# Editing a nanobody against alkyl hydroperoxide reductase

The target is alkyl hydroperoxide reductase from Betaproteobacteria.

Target sequence: MLAASAFKGKPLLLNFWATWCPPCVEELPLIDNFFLQNKAKGWQVLALAVDQAAPVTRFLTQSPLSFSVALAGFPGVEVSKSLGNSSGALPFTVVFGSSGHVLHRKMGKLTADDLGVWVSLPV

Starting nanobody, numbered sequentially along the chain: QLQLVESGGGLVQAGGSMRLSCAASGTGSALSMGWHRQAPGKQRELVAKIDFFGTEYDDSVKGRFTISRDNTKNTVYLQMNSLKVEDTAVYYCAALGITPNATEYWGQGTQVTVSS

In silico complex, binder last:
């Protein structure tokens, strides 16, 4: 049963970042505001750190976020490339729709306009 | 690409316990992992799933089954307690890959038989 696939459900914003990446860090408050404003509508947010555990833990202790963060390590670069991040550079953001297909991608720093457009479109 | 291998199935008496394991290997990453089951003559149904946002259980197994993940071994477990004859099924491990097209990976299944 394809429609009863294991994991179909909610729109997801997936962000690839690192503590050593200034534009990544600069955009986190914008993503946090997006999550807080849209979680009641079913949006999920996950940030995959292309980084080591200790720096990420220190960063989050000093700058807590409301959405989930996970450590991707070196495989994170390859995952981002498989999602269309041809350069492998950070930051990189992908939006998956409720069907699990990619709906949007952004290489580079997000803007409020990017997020505003994406939330206004079908998921 | 992920490959999923289940283990831990077999025969157990009603009221008993059993733990299933699913080892993931390969060059991909999974957003979610979980367990489905298919009883004879029935459709495959979700039993439990785990992702970065939490766990989800079918109502028929809540309080009896627990899904957990060991990221150091890339392994997902299903602890099944208070087993009932109705839990008899082939249990499949499944994963949703971090891919553009929602690629799903499935194991070959492991038989769980609960005798009265």
């Amino acid at each position: 049963m394809l429609a009863a696939s294991a994991f179909k459900g909610k729109p997801l914003l997936l962000n690839f970042w690192a503590t050593w990446c200034p534009p990544c860090v600069e955009e986190l408050p914008l993503i946090d505001n997006f999550f807080l404003q849209n979680k009641a509508k079913g949006w999920q947010v996950l940030a995959l750190a292309v980084d080591q555990a200790a720096p990420v833990t220190r960063f989050l202790t000093q700058s807590p976020l409301s959405f989930s963060v996970a450590l991707a390590g070196f495989p994170g670069v390859e995952v981002s490339k498989s999602l269309g991040n041809s350069s492998g550079a950070l930051p990189f953001t992908v939006v998956f729709g409720s069907s699990g297909h990619v709906l949007h991608r952004k290489m580079g720093k997000l803007t409020a306009d990017d997020l505003g457009v994406w939330v206004s479109l079908p998921v | 690409q992920l490959q999923l291998v289940e283990s831990g199935g077999g025969l157990v008496q009603a009221g008993g316990s059993m733990r299933l394991s699913c080892a993931a290997s390969g060059t991909g990453s999974a957003l979610s992992m979980g367990w489905h089951r298919q009883a004879p003559g029935k459709q495959r149904e979700l039993v439990a799933k785990i992702d970065f946002f939490g766990t989800e259980y079918d109502d028929s197994v809540k309080g009896r089954f627990t899904i957990s993940r060991d990221n150091t071994k890339n392994t997902v477990y299903l602890q099944m307690n208070s087993l009932k004859v109705e839990d008899t099924a082939v249990y499949y491990c499944a994963a949703l890959g971090i891919t553009p097209n929602a690629t799903e990976y499935w194991g070959q299944g492991t038989q769980v038989t609960v005798s009265s």

Nothing here is measured: all structures and outcomes are a model's predictions.

## 1. S29F + N101G + A102L

S29F + N101G + A102L gives a better predicted binder and becomes the reference. In CDR1, S29 only grazes target V79, whereas F29 rests against target L48. In CDR3, L102 keeps alanine's contact with target G100, adds a backbone hydrogen bond to it, and reaches target F7 and F96. Binder position 101 stays peripheral.

The nanobody shifts, gaining CDR3 contacts with target S82 and F96 and losing some with A6, F7 and L12. Covering more hydrophobic surface probably helps, but no single edit can take the credit.

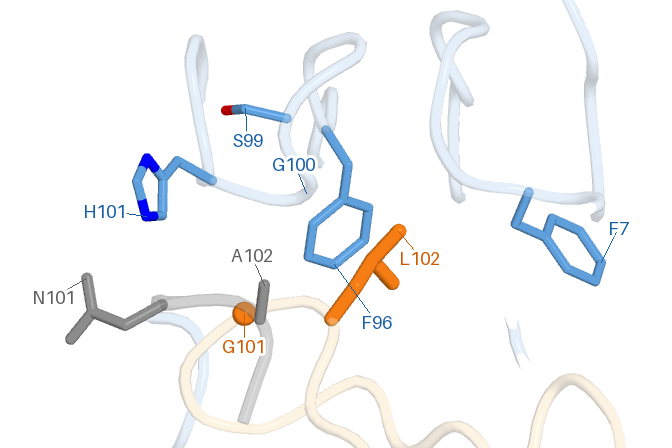
A102L and N101G beside target F7, F96 and G100, with old side chains gray, new ones orange and target residues blue. Only one of the repeated predictions is pictured each time, with dashes for its possible hydrogen bonds; only those that persist from model to model count as bonds in the text.

## 2. D51N

D51N leaves predicted binding about the same, so the reference stands. Binder D51, in CDR2, lies against target F7, while N51 has no lasting partner. Neither that contact nor the negative charge appears essential.

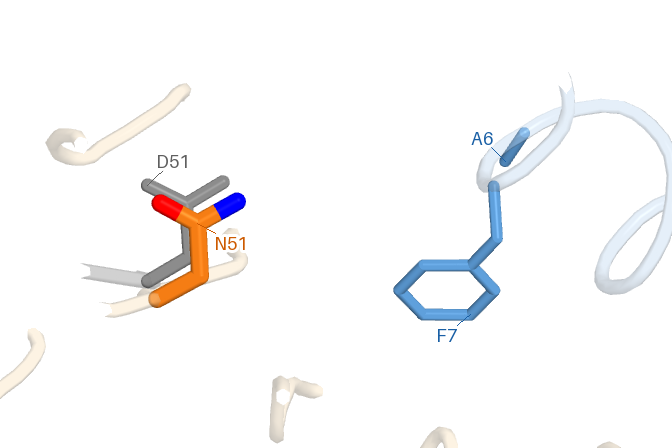
D51N near target A6 and F7.

## 3. A30I

With A30I, the design is more likely to bind, by the model, and becomes the reference. Neither alanine nor isoleucine at this CDR1 position makes steady contact with the target.

The changes lie elsewhere: binder F29 gains target A72, and binder F53 gains target V45 and L46, while CDR3 gives up some contacts with target S82 and F96. The branched side chain may help indirectly, by altering how its loop sits.

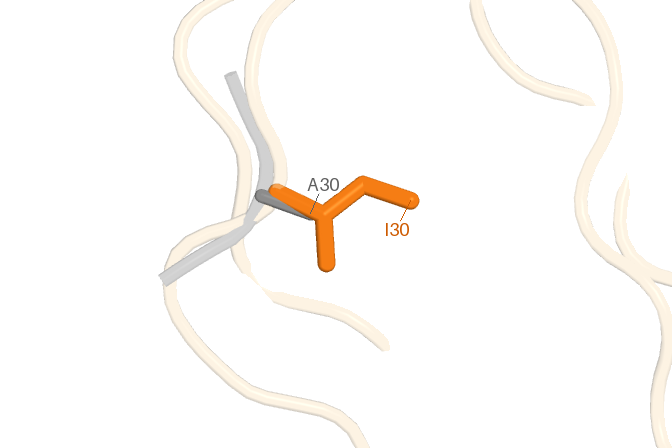
A30I, with no target residue close enough to draw.

## 4. F29V + F52M

F29V + F52M makes a far poorer predicted binder and is dropped. In the reference, binder F29 covers target L48, A72 and V79, and F52 in CDR2 lies on target L46 and A70. The model cannot place the edited nanobody reliably, so there are no new contacts to compare. Both replacements remain hydrophobic, which suggests that ring size or shape matters at one or both sites.

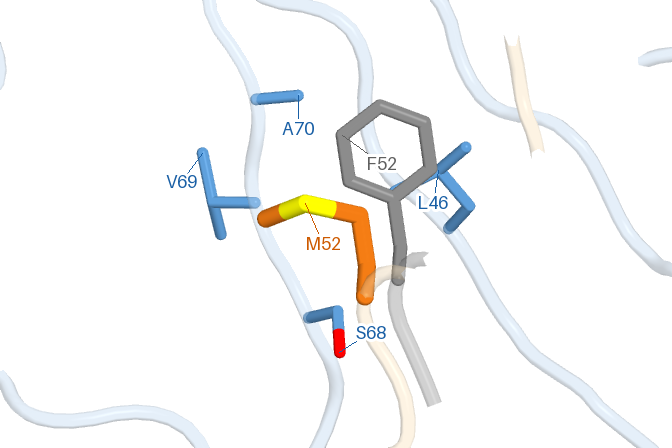
F52M beside target L46, S68 and A70.

## 5. E56K + G101S + E104L

The model finds E56K + G101S + E104L far less likely to bind, and the reference is kept. Beforehand, E56 in CDR2 has no steady partner, G101 brushes target S82 and L83, and E104 in CDR3 skims target A4 to F7. Afterwards there is no dependable binding arrangement.

Such light contacts do not explain the loss. Removing two acids and adding a lysine changes the charge considerably, and replacing glycine may restrict the loop, but either cause is conjecture.

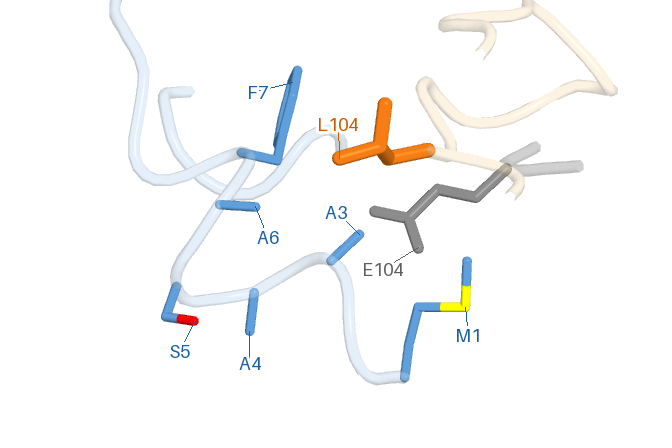
E104L beside target A3, A4, S5, A6 and F7.

## 6. F29K + L102Q

A far poorer predicted binder results from F29K + L102Q, and neither edit is kept. Binder F29 and L102 each cover a nonpolar patch, one around target L48 and the other around F7 and F96. With lysine and glutamine there, the model settles on no convincing placement. Burying charged or polar groups without partners is costly, which plausibly accounts for the loss.

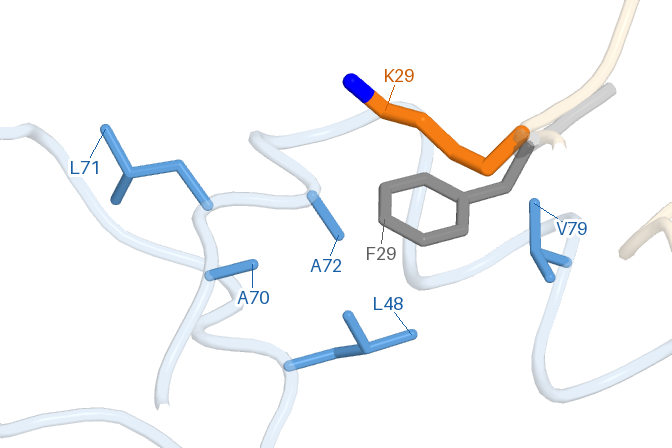
F29K beside target L48, A72 and V79.

## 7. F52H + I98V + T99S

F52H + I98V + T99S is a poorer predicted binder than the reference. H52 keeps target L46 but loses phenylalanine's contact with A70 and the backbone hydrogen bond to S68. In CDR3, position 98 trades target V79 and L83 for L14, and S99 gains a hydrogen bond to target S82. The smaller, more polar histidine may suit its patch less well, though the edits are not separated here.

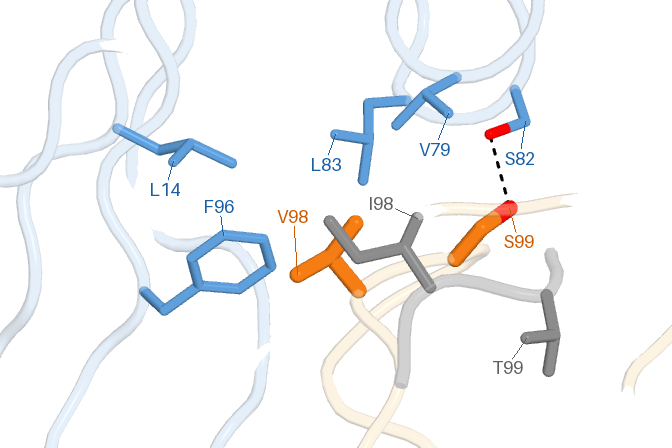
I98V and T99S near target L14, V79, S82 and L83.

## 8. L31Y + G101Q

By the model, L31Y + G101Q is far less likely to bind, and the pair is set aside. L31 in CDR1 only grazes target L46, whereas Y31 meets F7, L12 and L46 and hydrogen-bonds to Q44. Binder Q101 adds a hydrogen bond to target H101.

Meanwhile, binder F29 loses target A72 and binder F53 loses target L46. The larger residues may displace useful neighbours or strain a loop. More contacts at the edited sites need not mean a better interface.

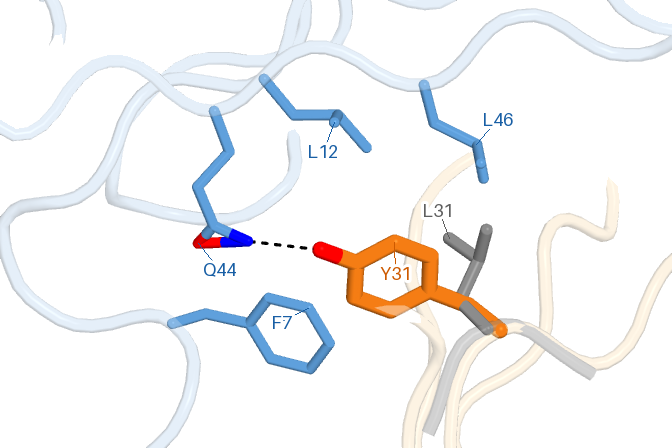
L31Y among target F7, L12, Q44 and L46.

## 9. I98A + P100L

I98A + P100L yields a much poorer predicted binder, leaving the reference in place. Binder I98 sits against V79 and L83 on a target helix, which alanine scarcely reaches. Binder P100 rests on target S82, while leucine only brushes it. Looser packing along this helix is a likely cause, although replacing proline could also reshape CDR3.

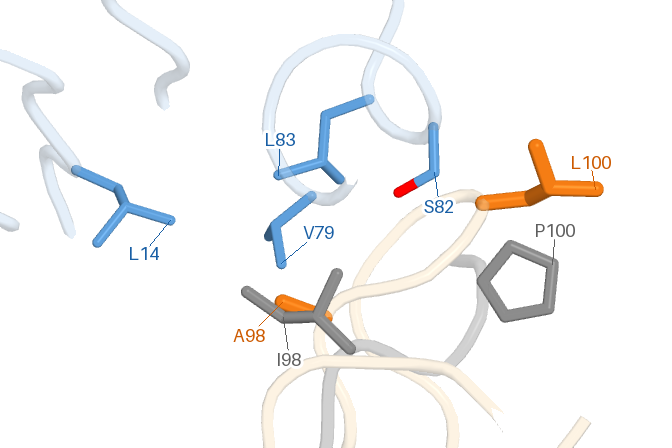
I98A and P100L beside target V79, S82 and L83.

## 10. T99S

Predicted binding is essentially unchanged by T99S, which is not carried forward. Neither residue holds a steady target contact, so threonine's extra methyl group seems dispensable. This makes T99S an unlikely sole cause of the loss in trial 7.

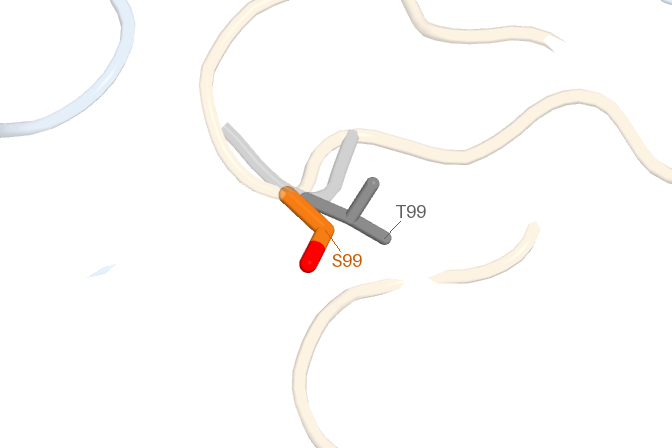
T99S, with no target residue near enough to show.

## 11. G97S + P100G

G97S + P100G is a better predicted binder and takes over as the reference. Position 97 in CDR3 has no steady target contact before or after. Where binder P100 leaned on target S82, the new glycine makes a backbone hydrogen bond to it. Elsewhere, binder L31 gains target L12, and K49 in CDR2 hydrogen-bonds to the backbone of target A6.

Glycine has the backbone NH that proline lacks and allows more conformations, so it may let the loop settle against the helix. S97 could also contribute.

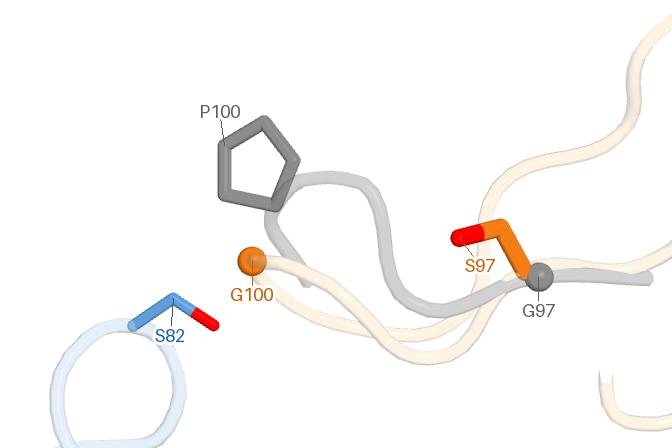
P100G and G97S with target S82.

## 12. I98V + G100S + L102S

With I98V + G100S + L102S, modelled binding becomes far less likely, and the edits are discarded. V98 touches target L83 in place of L14 and V79, and S100 still hydrogen-bonds to target S82. S102 bonds to the backbone of target G100 but gives up leucine's packing against F7 and F96. Uncovering those rings is a plausible cost, consistent with trial 6, though losing the binder's glycine may matter too.

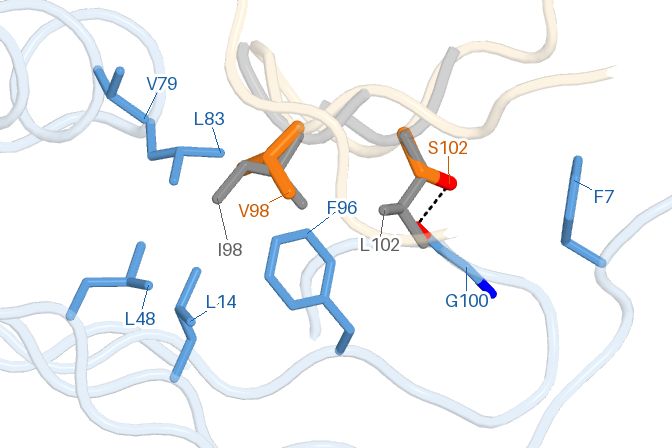
I98V and L102S near target F7, V79, L83, F96 and G100.

## 13. F29M + L96F

F29M + L96F is a far poorer predicted binder, so the reference stays. M29 reaches the same target residues as phenylalanine. In CDR3, L96 lies on target F7, whereas F96 meets S5 instead. The binder also loses the hydrogen bond from its G100 to target S82, and contacts with target L12 and A3.

The ring may be too bulky for leucine's place, or flexible methionine may fill its site less well. Hydrophobic residues are evidently not interchangeable here.

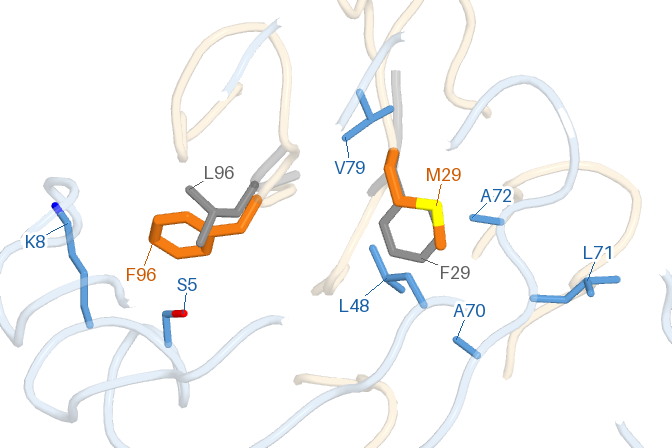
F29M and L96F near target S5, L48, A72 and V79.

## 14. T99E + E104V

The model rates T99E + E104V about as likely to bind as the reference, which is retained. Binder position 99 stays at the rim, grazing target S82. Binder E104 touches target A3 and hydrogen-bonds to the backbone of S5, while V104 rests against A6. That new packing may offset the lost bond, or E99 may compensate by preserving the net charge.

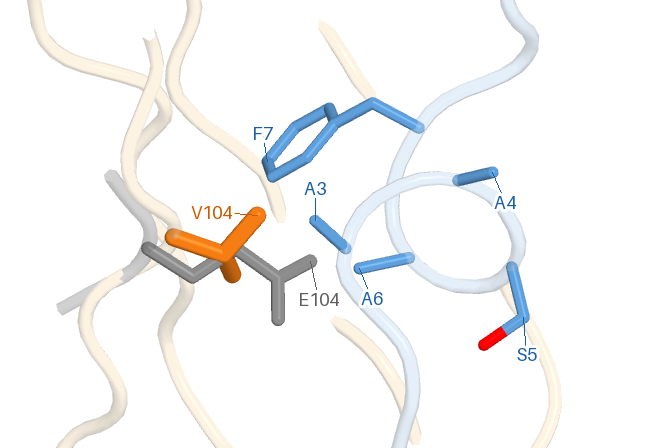
E104V beside target A3, S5 and A6.

## 15. I98T + E104Y

I98T + E104Y produces a poorer predicted binder and is not kept. T98 meets target L83 rather than L14 and V79, and Y104 moves onto target F7, giving up A3 and the bond to S5. The nanobody shifts and loses its backbone hydrogen bond to target S82. A hydroxyl in the nonpolar site at 98, extra bulk at 104, or both could be responsible.

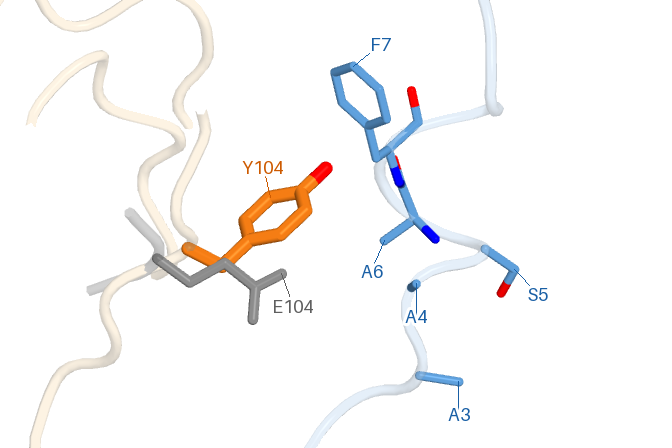
E104Y beside target A3, S5 and F7.

## 16. E104L

On its own, E104L makes binding less likely, by the model, so glutamate stays. Leucine keeps the contact with target A3, but its side chain cannot hydrogen-bond to the S5 backbone. Binder L31 also loses target L12. Both losses occur without penalty in trial 14, so they are not the whole explanation. Leucine may lack the compensation that valine finds at target A6, or that E99 supplies.

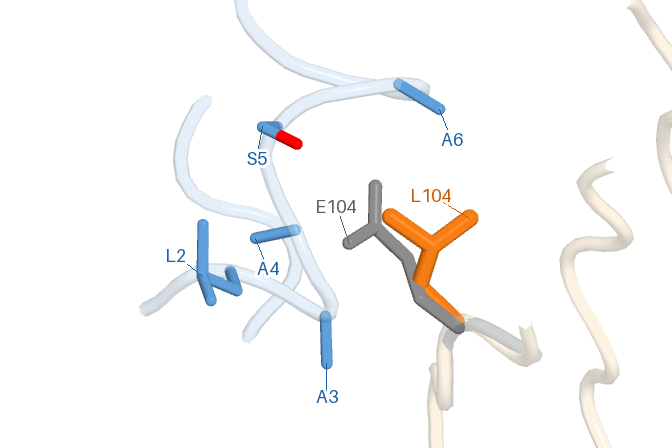
E104L near target A3, S5 and A6.

## 17. I98V

I98V is neither a better nor a poorer predicted binder, and the reference keeps isoleucine. Valine holds on to target V79 and exchanges L14 for L83, so a slightly smaller branched hydrophobe seems sufficient. The losses in trials 7 and 12 therefore probably depend on the accompanying edits.

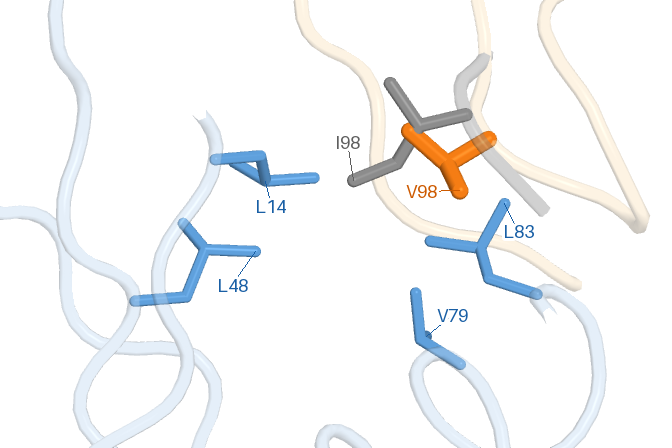
I98V among target L14, V79 and L83.

## 18. F52H + E56K

F52H + E56K gives a poorer predicted binder, and the reference holds. H52 retains target L46 and the backbone bond to S68, but again loses A70. Binder E56 grazes target K8, whereas K56 has no steady partner. The parallel with trial 7 points to histidine, although repulsion between the lysines may contribute.

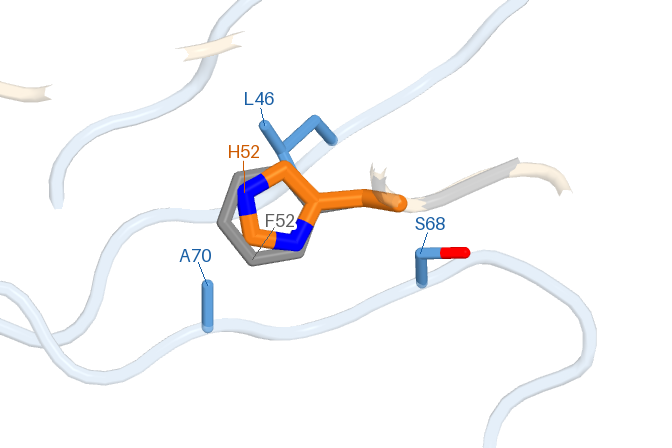
F52H beside target L46, S68 and A70.

## The final design and what the target wants

The best design comes from trial 11 and carries S29F + A30I + G97S + P100G + N101G + A102L. It is a far better predicted binder than the start, with moderate confidence in its modelled interface.

Final sequence: QLQLVESGGGLVQAGGSMRLSCAASGTGFILSMGWHRQAPGKQRELVAKIDFFGTEYDDSVKGRFTISRDNTKNTVYLQMNSLKVEDTAVYYCAALSITGGLTEYWGQGTQVTVSS

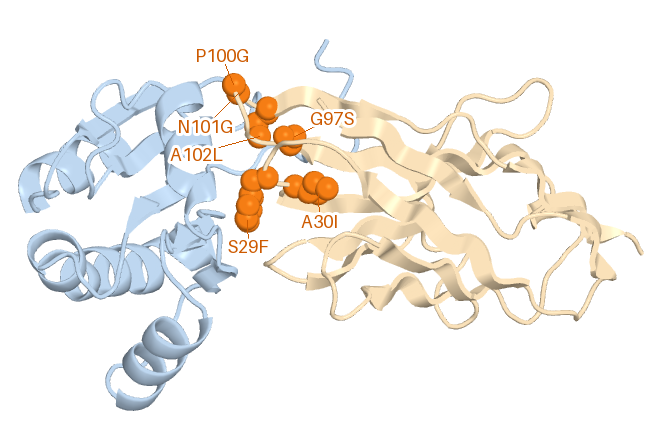
The final complex, with the target pale blue, the binder pale orange and side chains that differ from the start as orange spheres.

The predictions favor a closely fitted hydrophobic interface. Binder F29 covers target L48, A72 and V79, F52 covers L46 and A70, and the untested F53 lies along L12 and Q44 to L46. In CDR3, they favor aliphatic side chains: L96 against target F7, L102 against F7 and F96, and isoleucine or valine at 98 against V79.

Around this core, the favored binder has I30, apparently acting indirectly, and glycines at 100 and 101, the first bonding to target S82. Binder K49 and E104 bond to the target's N-terminal backbone, while positions 51 and 99 tolerate the edits tried.

The predictions disfavor E104L. They also disfavor designs that replace the phenylalanines at 29 or 52, put polar residues at 98 or 102, shrink 98 to alanine, or enlarge 31, 96 or 101, though these warnings rest on combined edits.